Researcher: The target is the small ubiquitin-like modifier from Ectocarpus: MPPPSRFAYEIRCTGEETYFKVKKTTRMEKVFTTYASRKGVSVSALRFLLDGSRVGAEDTPTSLELEDQDQIDCMLEQQGG

The starting nanobody, numbered sequentially along the chain, is: EVQLVESGGGQVETGGSLRLSCQASGSTSSINDMAWFRQRPGKEREFVATINLNKGKTTYGSSVKGRFTISRDNAKSTVYLQMNSLKPEDTAVYYCYARAVYGVSWGQGTQVTVSS

Co-folded model of the target and the binder:
Amino acid sequence: MPPPSRFAYEIRCTGEETYFKVKKTTRMEKVFTTYASRKGVSVSALRFLLDGSRVGAEDTPTSLELEDQDQIDCMLEQQGG
Amino acid sequence: EVQLVESGGGQVETGGSLRLSCQASGSTSSINDMAWFRQRPGKEREFVATINLNKGKTTYGSSVKGRFTISRDNAKSTVYLQMNSLKPEDTAVYYCYARAVYGVSWGQGTQVTVSS
Repeated sequence: MPPPSRFAYEIRCTGEETYFKVKKTTRMEKVFTTYASRKGVSVSALRFLLDGSRVGAEDTPTSLELEDQDQIDCMLEQQGG
Repeated sequence: EVQLVESGGGQVETGGSLRLSCQASGSTSSINDMAWFRQRPGKEREFVATINLNKGKTTYGSSVKGRFTISRDNAKSTVYLQMNSLKPEDTAVYYCYARAVYGVSWGQGTQVTVSS
């Protein structure tokens, strides 16, 4: 199979899946802010995880070693009390 | 909580070498990977290199592949960036970065200046 020209991966939040096609150098901040805007929430209300570890805003598919079809989990940010 | 302290920055001529160090402290067992990013003048911070602390796998940005090497000490609390064949365009503030279970951490940065 030919390699893809862009990565396609999904973000899953509360059971809903959303797919993104981005360059391996795209900052995840852009992906997360686009996702949050499409869902009508503040990006600060969300946390994003890859394999149980936080994904930072300045991470890229390359820095995360993302493979095509990998899944990033999205959860509500915990608030202290 | 993880704290990161970089060292090893400085000035070097084109073609030269430098080795950066970053020591992690605090909840270091929670770290999945450590990385170097850099911020060149007038640009956004960009990825340079990462190492997975459990698997040992390394990955590099295309502009540094073949010239830079990321490595770690045996205790996985310090990572290094060996920078060879340096070019003026490598001039930047270099930041250490860690991804852990509950958050990410950044160092304060160390300046690298490559003169012609």

Modeller: All structures and outcomes here come from a prediction model rather than measurement, so real binding may differ.

Researcher: What happens with alanine in place of Tyr102, in the nanobody's CDR3?

Modeller: Predicted affinity increases. The tyrosine only grazes the target's Arg54, and alanine does the same, so the contacts don't explain the gain, though the ring appears dispensable. This mutant becomes the parent, the design that further substitutions build on and are compared with.

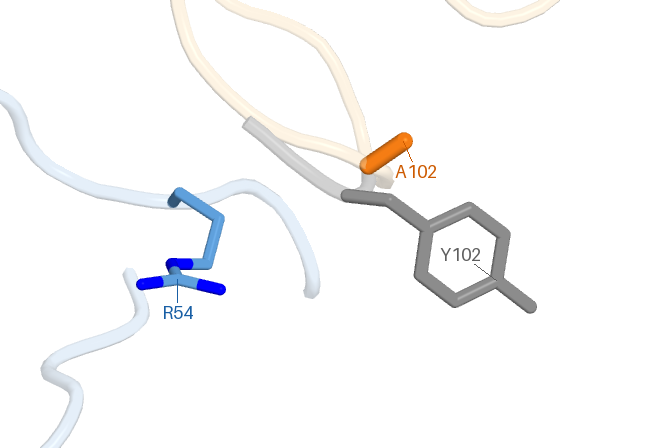
Alanine in place of Tyr102 near the target's Arg54, with the old side chain gray, the new one orange and target residues blue. Dashes in these pictures mark polar contacts in a single prediction; the text counts only contacts that most of the models share.

Researcher: And tryptophan in place of Tyr97, also in CDR3?

Modeller: That is predicted to diminish binding sharply. Tyr97 rests against the target's Asp59 and hydrogen bonds to it, while the mutant cannot be placed reliably on the target. Tryptophan is larger and has no hydroxyl, so it probably cannot reproduce that polar fit. Tyr97 stays.

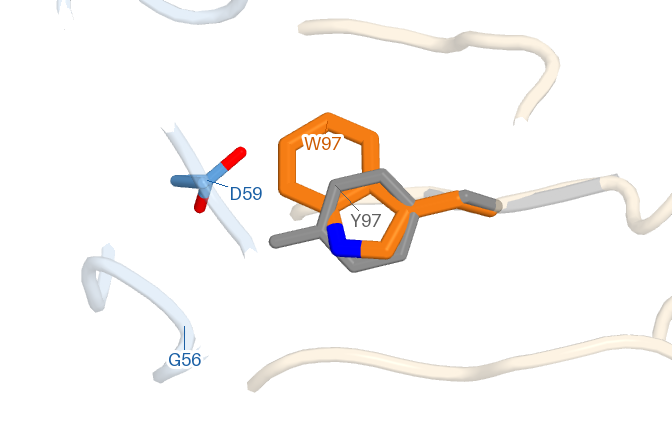
Tryptophan in place of Tyr97, overlaid on the parent, with the target's Gly56 and Asp59.

Researcher: In CDR2, what about arginine in place of Thr59?

Modeller: The mutant is far less likely to bind, by the model. Thr59 lies against the target's Thr62 and hydrogen bonds to its Glu65. Arginine might seem a natural partner for glutamate, but no dependable binding arrangement emerges. The site may need a short hydrogen-bonding group, so the parent keeps threonine.

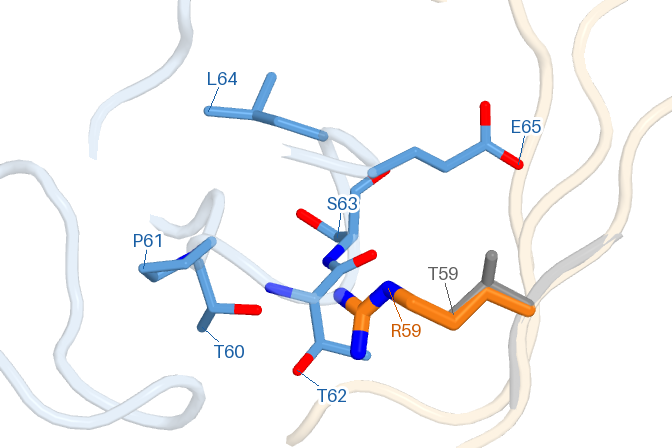
Arginine in place of Thr59, overlaid on the parent, beside the target's Thr62, Ser63 and Glu65.

Researcher: Suppose CDR3 takes tyrosine in place of Ala100 and threonine in place of Val101.

Modeller: The pair is predicted to bind much worse and is dropped. In the parent, the backbone of Ala100 hydrogen bonds to the backbone of the target's Arg54, while Val101 skims the target's Gly52, Ser53 and Arg54. The mutant's position is uncertain. A big ring could disturb that close backbone approach, but the two effects can't be separated.

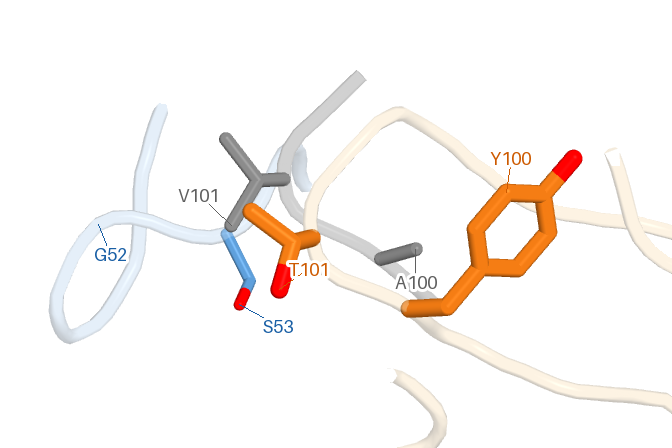
Tyrosine in place of Ala100 and threonine in place of Val101, with the target's Gly52 and Ser53.

Researcher: How does glutamine in place of Arg99 fare?

Modeller: Predicted affinity decreases steeply. This CDR3 arginine hydrogen bonds to the target's backbone at Leu50, Ser53 and Arg54, and leans on its Arg54 and Leu64. With glutamine, the model finds no convincing complex. A shorter, neutral amide probably cannot replace a guanidinium group that reaches several backbone oxygens at once. Arg99 is retained.

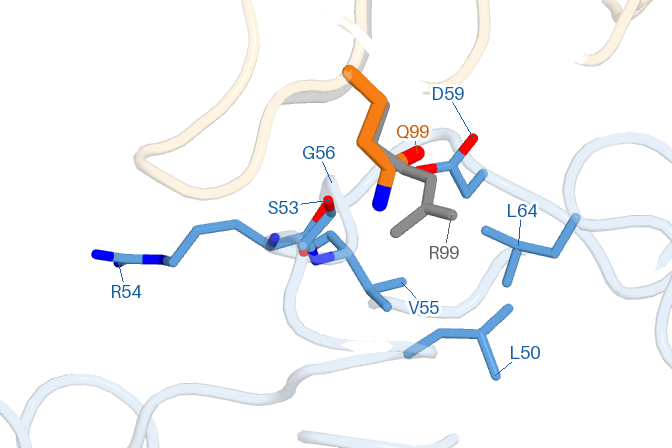
Glutamine in place of Arg99, overlaid on the parent, among the target's Leu50, Ser53, Arg54 and Leu64.

Researcher: What does glycine in place of Lys57 do in CDR2?

Modeller: It is far inferior by the score, so the parent stands. Lys57 lies along the target's Glu65, and without it the nanobody has no trustworthy placement. Glycine removes the whole side chain and makes the backbone more flexible, either of which could matter.

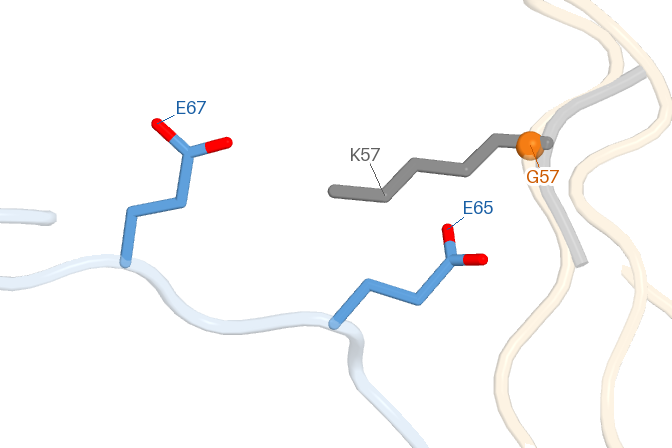
Glycine in place of Lys57, overlaid on the parent, near the target's Glu65 and Glu67.

Researcher: And aspartate in place of Thr59?

Modeller: This is predicted to bind far worse and is set aside. No clear binding mode replaces threonine's contacts with the target's Thr62 and Glu65. Aspartate would put a negative charge beside that glutamate, but arginine fares badly too, so the likelier lesson is that a small, neutral hydroxyl suits this spot.

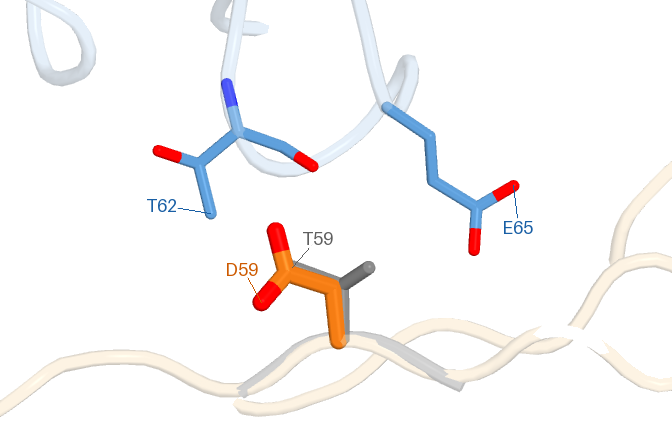
Aspartate in place of Thr59, overlaid on the parent, with the target's Thr62 and Glu65.

Researcher: What comes of leucine in place of Gly103, in CDR3?

Modeller: Predicted affinity decreases. Leucine, like glycine, only brushes the target's Arg54, so the added bulk buys no real contact. The nanobody's Asn32 gains a hydrogen bond to the target's Ser53, which leaves the decline unexplained by contacts. The loop may prefer glycine's flexibility, and Gly103 remains.

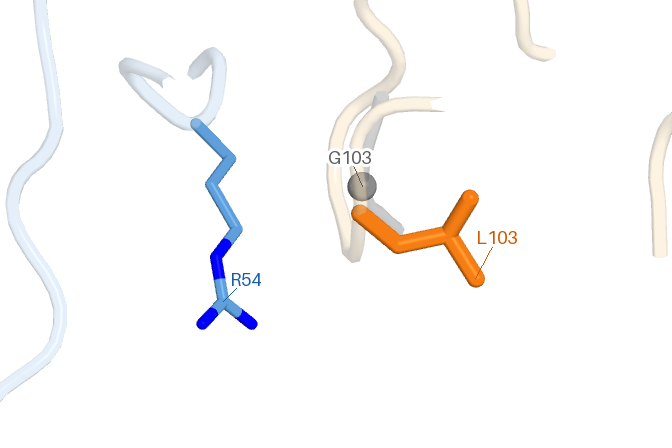
Leucine in place of Gly103, near the target's Arg54.

Researcher: In CDR1, how about phenylalanine in place of Asn32?

Modeller: By the model, that mutant is much less likely to bind. Asn32 makes only glancing contact with the target's Ser53, yet phenylalanine leaves the complex poorly defined. A large nonpolar ring may be a bad neighbour for this polar target loop. The asparagine is kept.

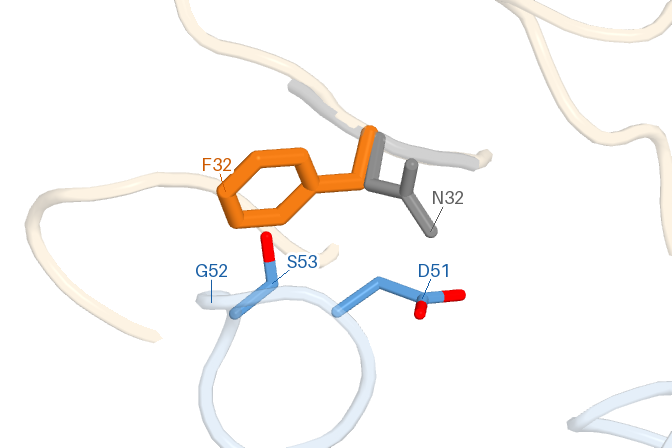
Phenylalanine in place of Asn32, overlaid on the parent, with the target's Asp51, Gly52 and Ser53.

Researcher: Take tyrosine in place of Thr50, in CDR2, together with histidine in place of Tyr97.

Modeller: Together they are predicted to diminish binding greatly, and neither is adopted. The parent sets Thr50 against the target's Ser63 and Tyr97 against its Asp59, whereas the mutant has no reliable fit. Tyrosine could crowd the first site and histidine could fall short at the second, but either might be responsible.

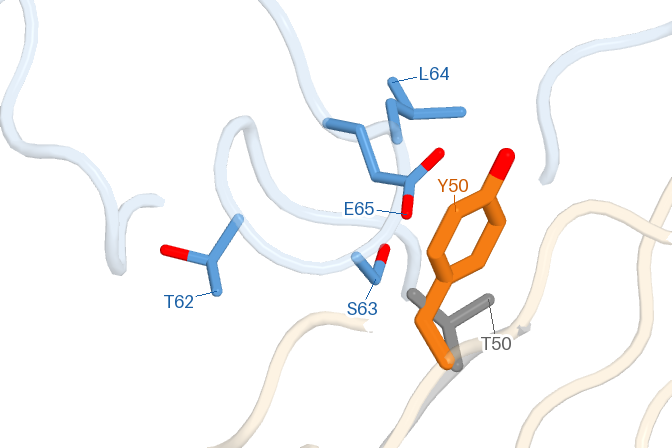
Tyrosine in place of Thr50, overlaid on the parent, beside the target's Thr62, Ser63, Leu64 and Glu65.

Researcher: What about isoleucine in place of Thr28, in CDR1, with tryptophan in place of Leu53, in CDR2?

Modeller: The combination is far inferior by the score and goes no further. Neither original residue touches the target consistently, yet the model cannot dock the mutant with confidence. The contacts offer no explanation, although an effect on loop shape is possible.

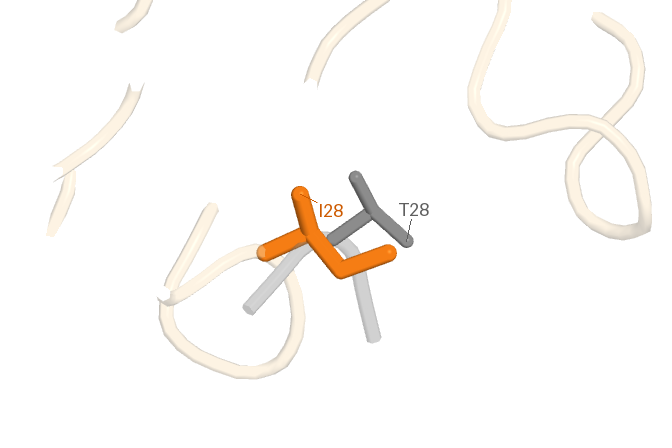
Isoleucine in place of Thr28, with no target residue close enough to be drawn.

Researcher: And histidine in place of Arg99?

Modeller: Predicted affinity decreases drastically, so arginine stays. Histidine gives no credible arrangement to replace arginine's hydrogen bonds with the target's backbone. Like glutamine, it is polar but shorter and mostly uncharged, which suggests that polarity alone is insufficient here.

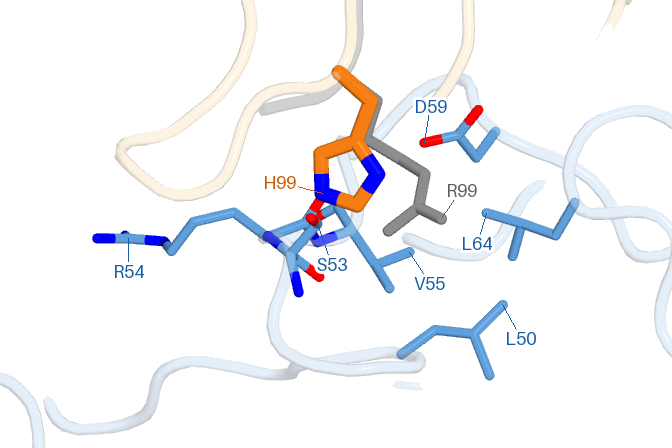
Histidine in place of Arg99, overlaid on the parent, among the target's Leu50, Ser53, Arg54 and Leu64.

Researcher: How does CDR2 do with aspartate in place of Thr50 and isoleucine in place of Thr58?

Modeller: This mutant is predicted to bind much worse, and the parent is unchanged. Thr50 sits against the target's Ser63 and Thr58 just reaches its Glu65, but the mutant's placement is unresolved. A new negative charge near that glutamate could be unfavorable, though the isoleucine may also contribute.

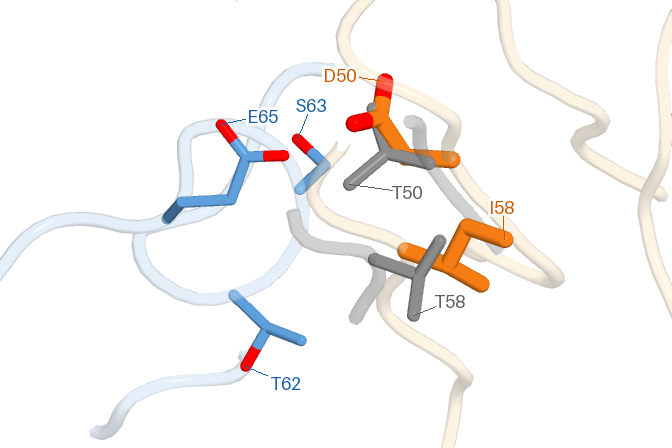
Aspartate in place of Thr50 and isoleucine in place of Thr58, with the target's Thr62, Ser63 and Glu65.

Researcher: What of phenylalanine in place of Tyr97 and phenylalanine in place of Val101?

Modeller: Binding becomes far less likely, by the model, and both are discarded. No well-defined complex appears. Phenylalanine at 97 lacks the hydroxyl that bonds to the target's Asp59, as do tryptophan and histidine. However, the new ring at 101, where valine lightly meets the target's Gly52 to Arg54, means the hydroxyl's role isn't isolated.

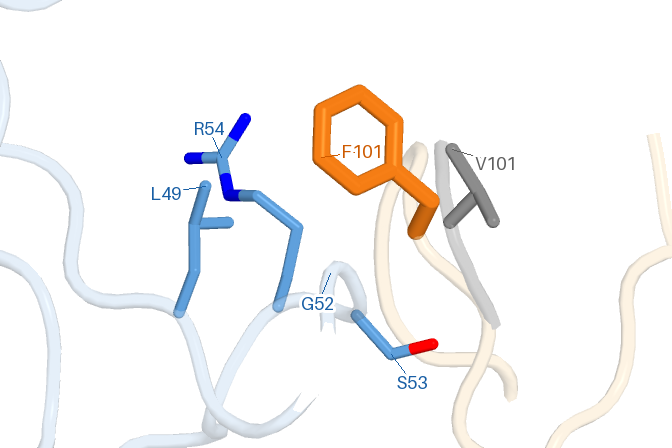
Phenylalanine in place of Val101, overlaid on the parent, near the target's Gly52, Ser53 and Arg54.

Researcher: In CDR1, what does alanine in place of Asp33 do?

Modeller: It is predicted to diminish binding severely and is not carried forward. Asp33 has no lasting contact with the target, so the interface doesn't explain why the mutant's placement becomes uncertain. Perhaps a polar side chain here helps organize the nanobody's own loops.

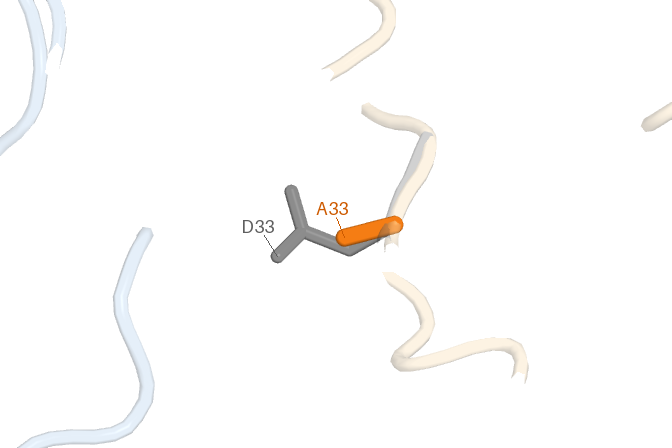
Alanine in place of Asp33, overlaid on the parent, with no target residue close enough to be drawn.

Researcher: And asparagine in place of Asp33, with histidine in place of Lys57?

Modeller: This pair is predicted to boost binding and becomes the parent. Asn33 now grazes the target's Glu65, while His57 touches that glutamate more lightly than lysine does. Unlike alanine, asparagine preserves aspartate's shape and polarity, and it sheds a negative charge near an acidic residue. Unlike glycine, histidine keeps a substantial side chain at 57. Both are plausible readings, but neither substitution can be credited alone.

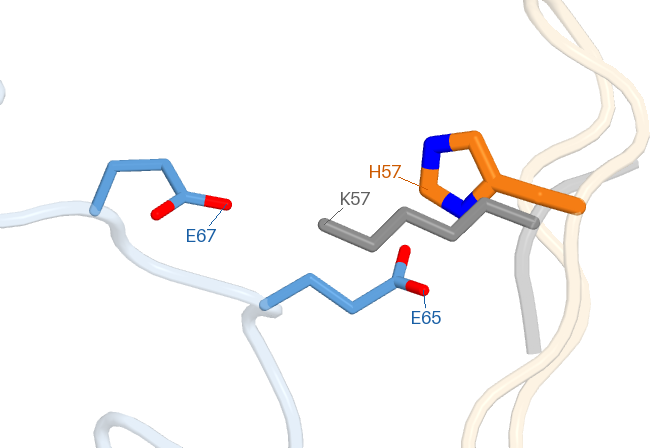
Histidine in place of Lys57, with the target's Glu65 and Glu67.

Researcher: What happens with glycine in place of Ala100?

Modeller: The mutant is superior by the score and takes over as the parent. Glycine keeps the backbone hydrogen bond to the target's Arg54. Next door, the nanobody's Arg99 gains contact with Arg54 while losing its hydrogen bond to the backbone of the target's Ser53. Removing the methyl may let CDR3 settle more comfortably, consistent with the poor showing of the pair containing tyrosine here.

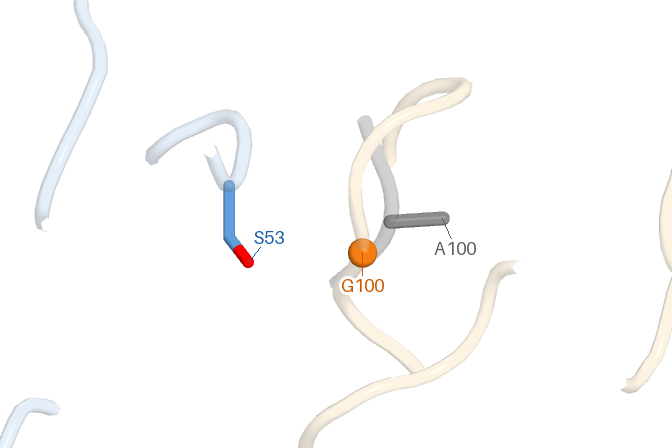
Glycine in place of Ala100, near the target's Ser53.

Researcher: And isoleucine in place of Val101?

Modeller: Predicted affinity is essentially unchanged, so valine stays. Isoleucine still skims the target's Gly52 and Ser53 but loses valine's faint contact with Arg54. The extra carbon seems to find nothing useful to fill.

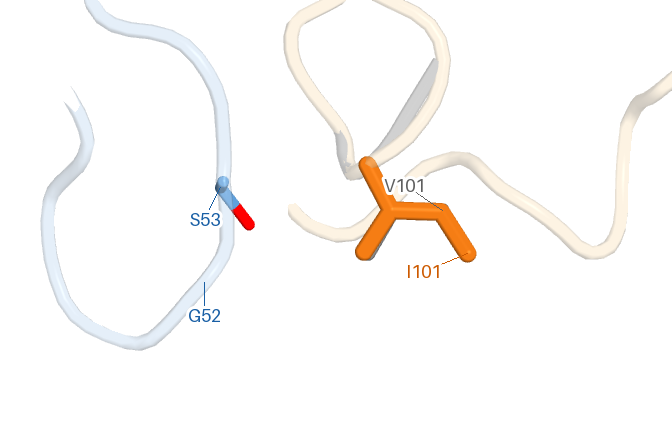
Isoleucine in place of Val101, with the target's Gly52 and Ser53.

Researcher: Which design comes out best overall?

Modeller: The one carrying Asn33, His57, Gly100 and Ala102. It is predicted to bind far better than the starting nanobody, although confidence in its interface is only moderate. Its sequence is: EVQLVESGGGQVETGGSLRLSCQASGSTSSINNMAWFRQRPGKEREFVATINLNKGHTTYGSSVKGRFTISRDNAKSTVYLQMNSLKPEDTAVYYCYARGVAGVSWGQGTQVTVSS

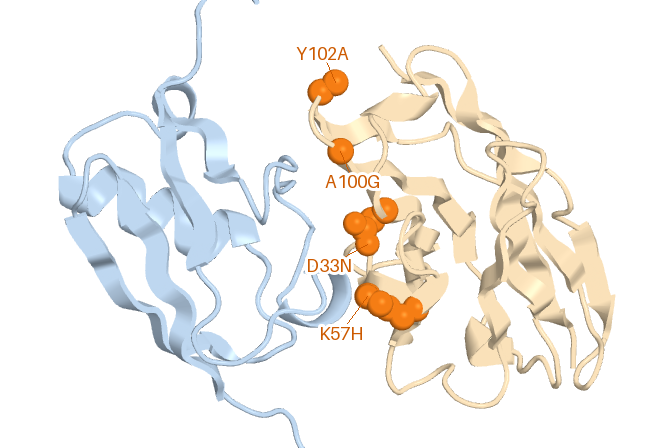
The whole final complex, with the target pale blue, the nanobody pale orange and side chains that differ from the start as orange spheres.

Researcher: What does this target want from a binder?

Modeller: The predictions favor precise polar contacts, largely with its loops. In CDR3, that means the long, charged Arg99 reaching the target's Arg54 backbone and Leu64, and Tyr97 hydrogen bonding to its Asp59 and Gly56 backbone. Small residues suit positions 100, 102 and 103, with the backbone of 100 bonding to the target's Arg54.

Around the target's Glu65, they favor the short, neutral Thr59 and Thr50, with Asn33 and His57 as a pair. The nanobody's Asn32 supplies a hydrogen bond to the target's Ser53.

Other positions contribute but are untested by substitution. In the framework, Glu44 and Arg45 form salt bridges with the target's Arg27 and Glu58 respectively, Phe47 covers its Thr62 and Ser63, and Trp106 meets its Glu58. In CDR3, Val104 rests on the target's Gly56.

The predictions argue against replacing Arg99 or Tyr97, putting either charge at 59, stripping 33 or 57 down to alanine or glycine respectively, and adding bulky nonpolar groups at lightly touching positions such as 32 and 103.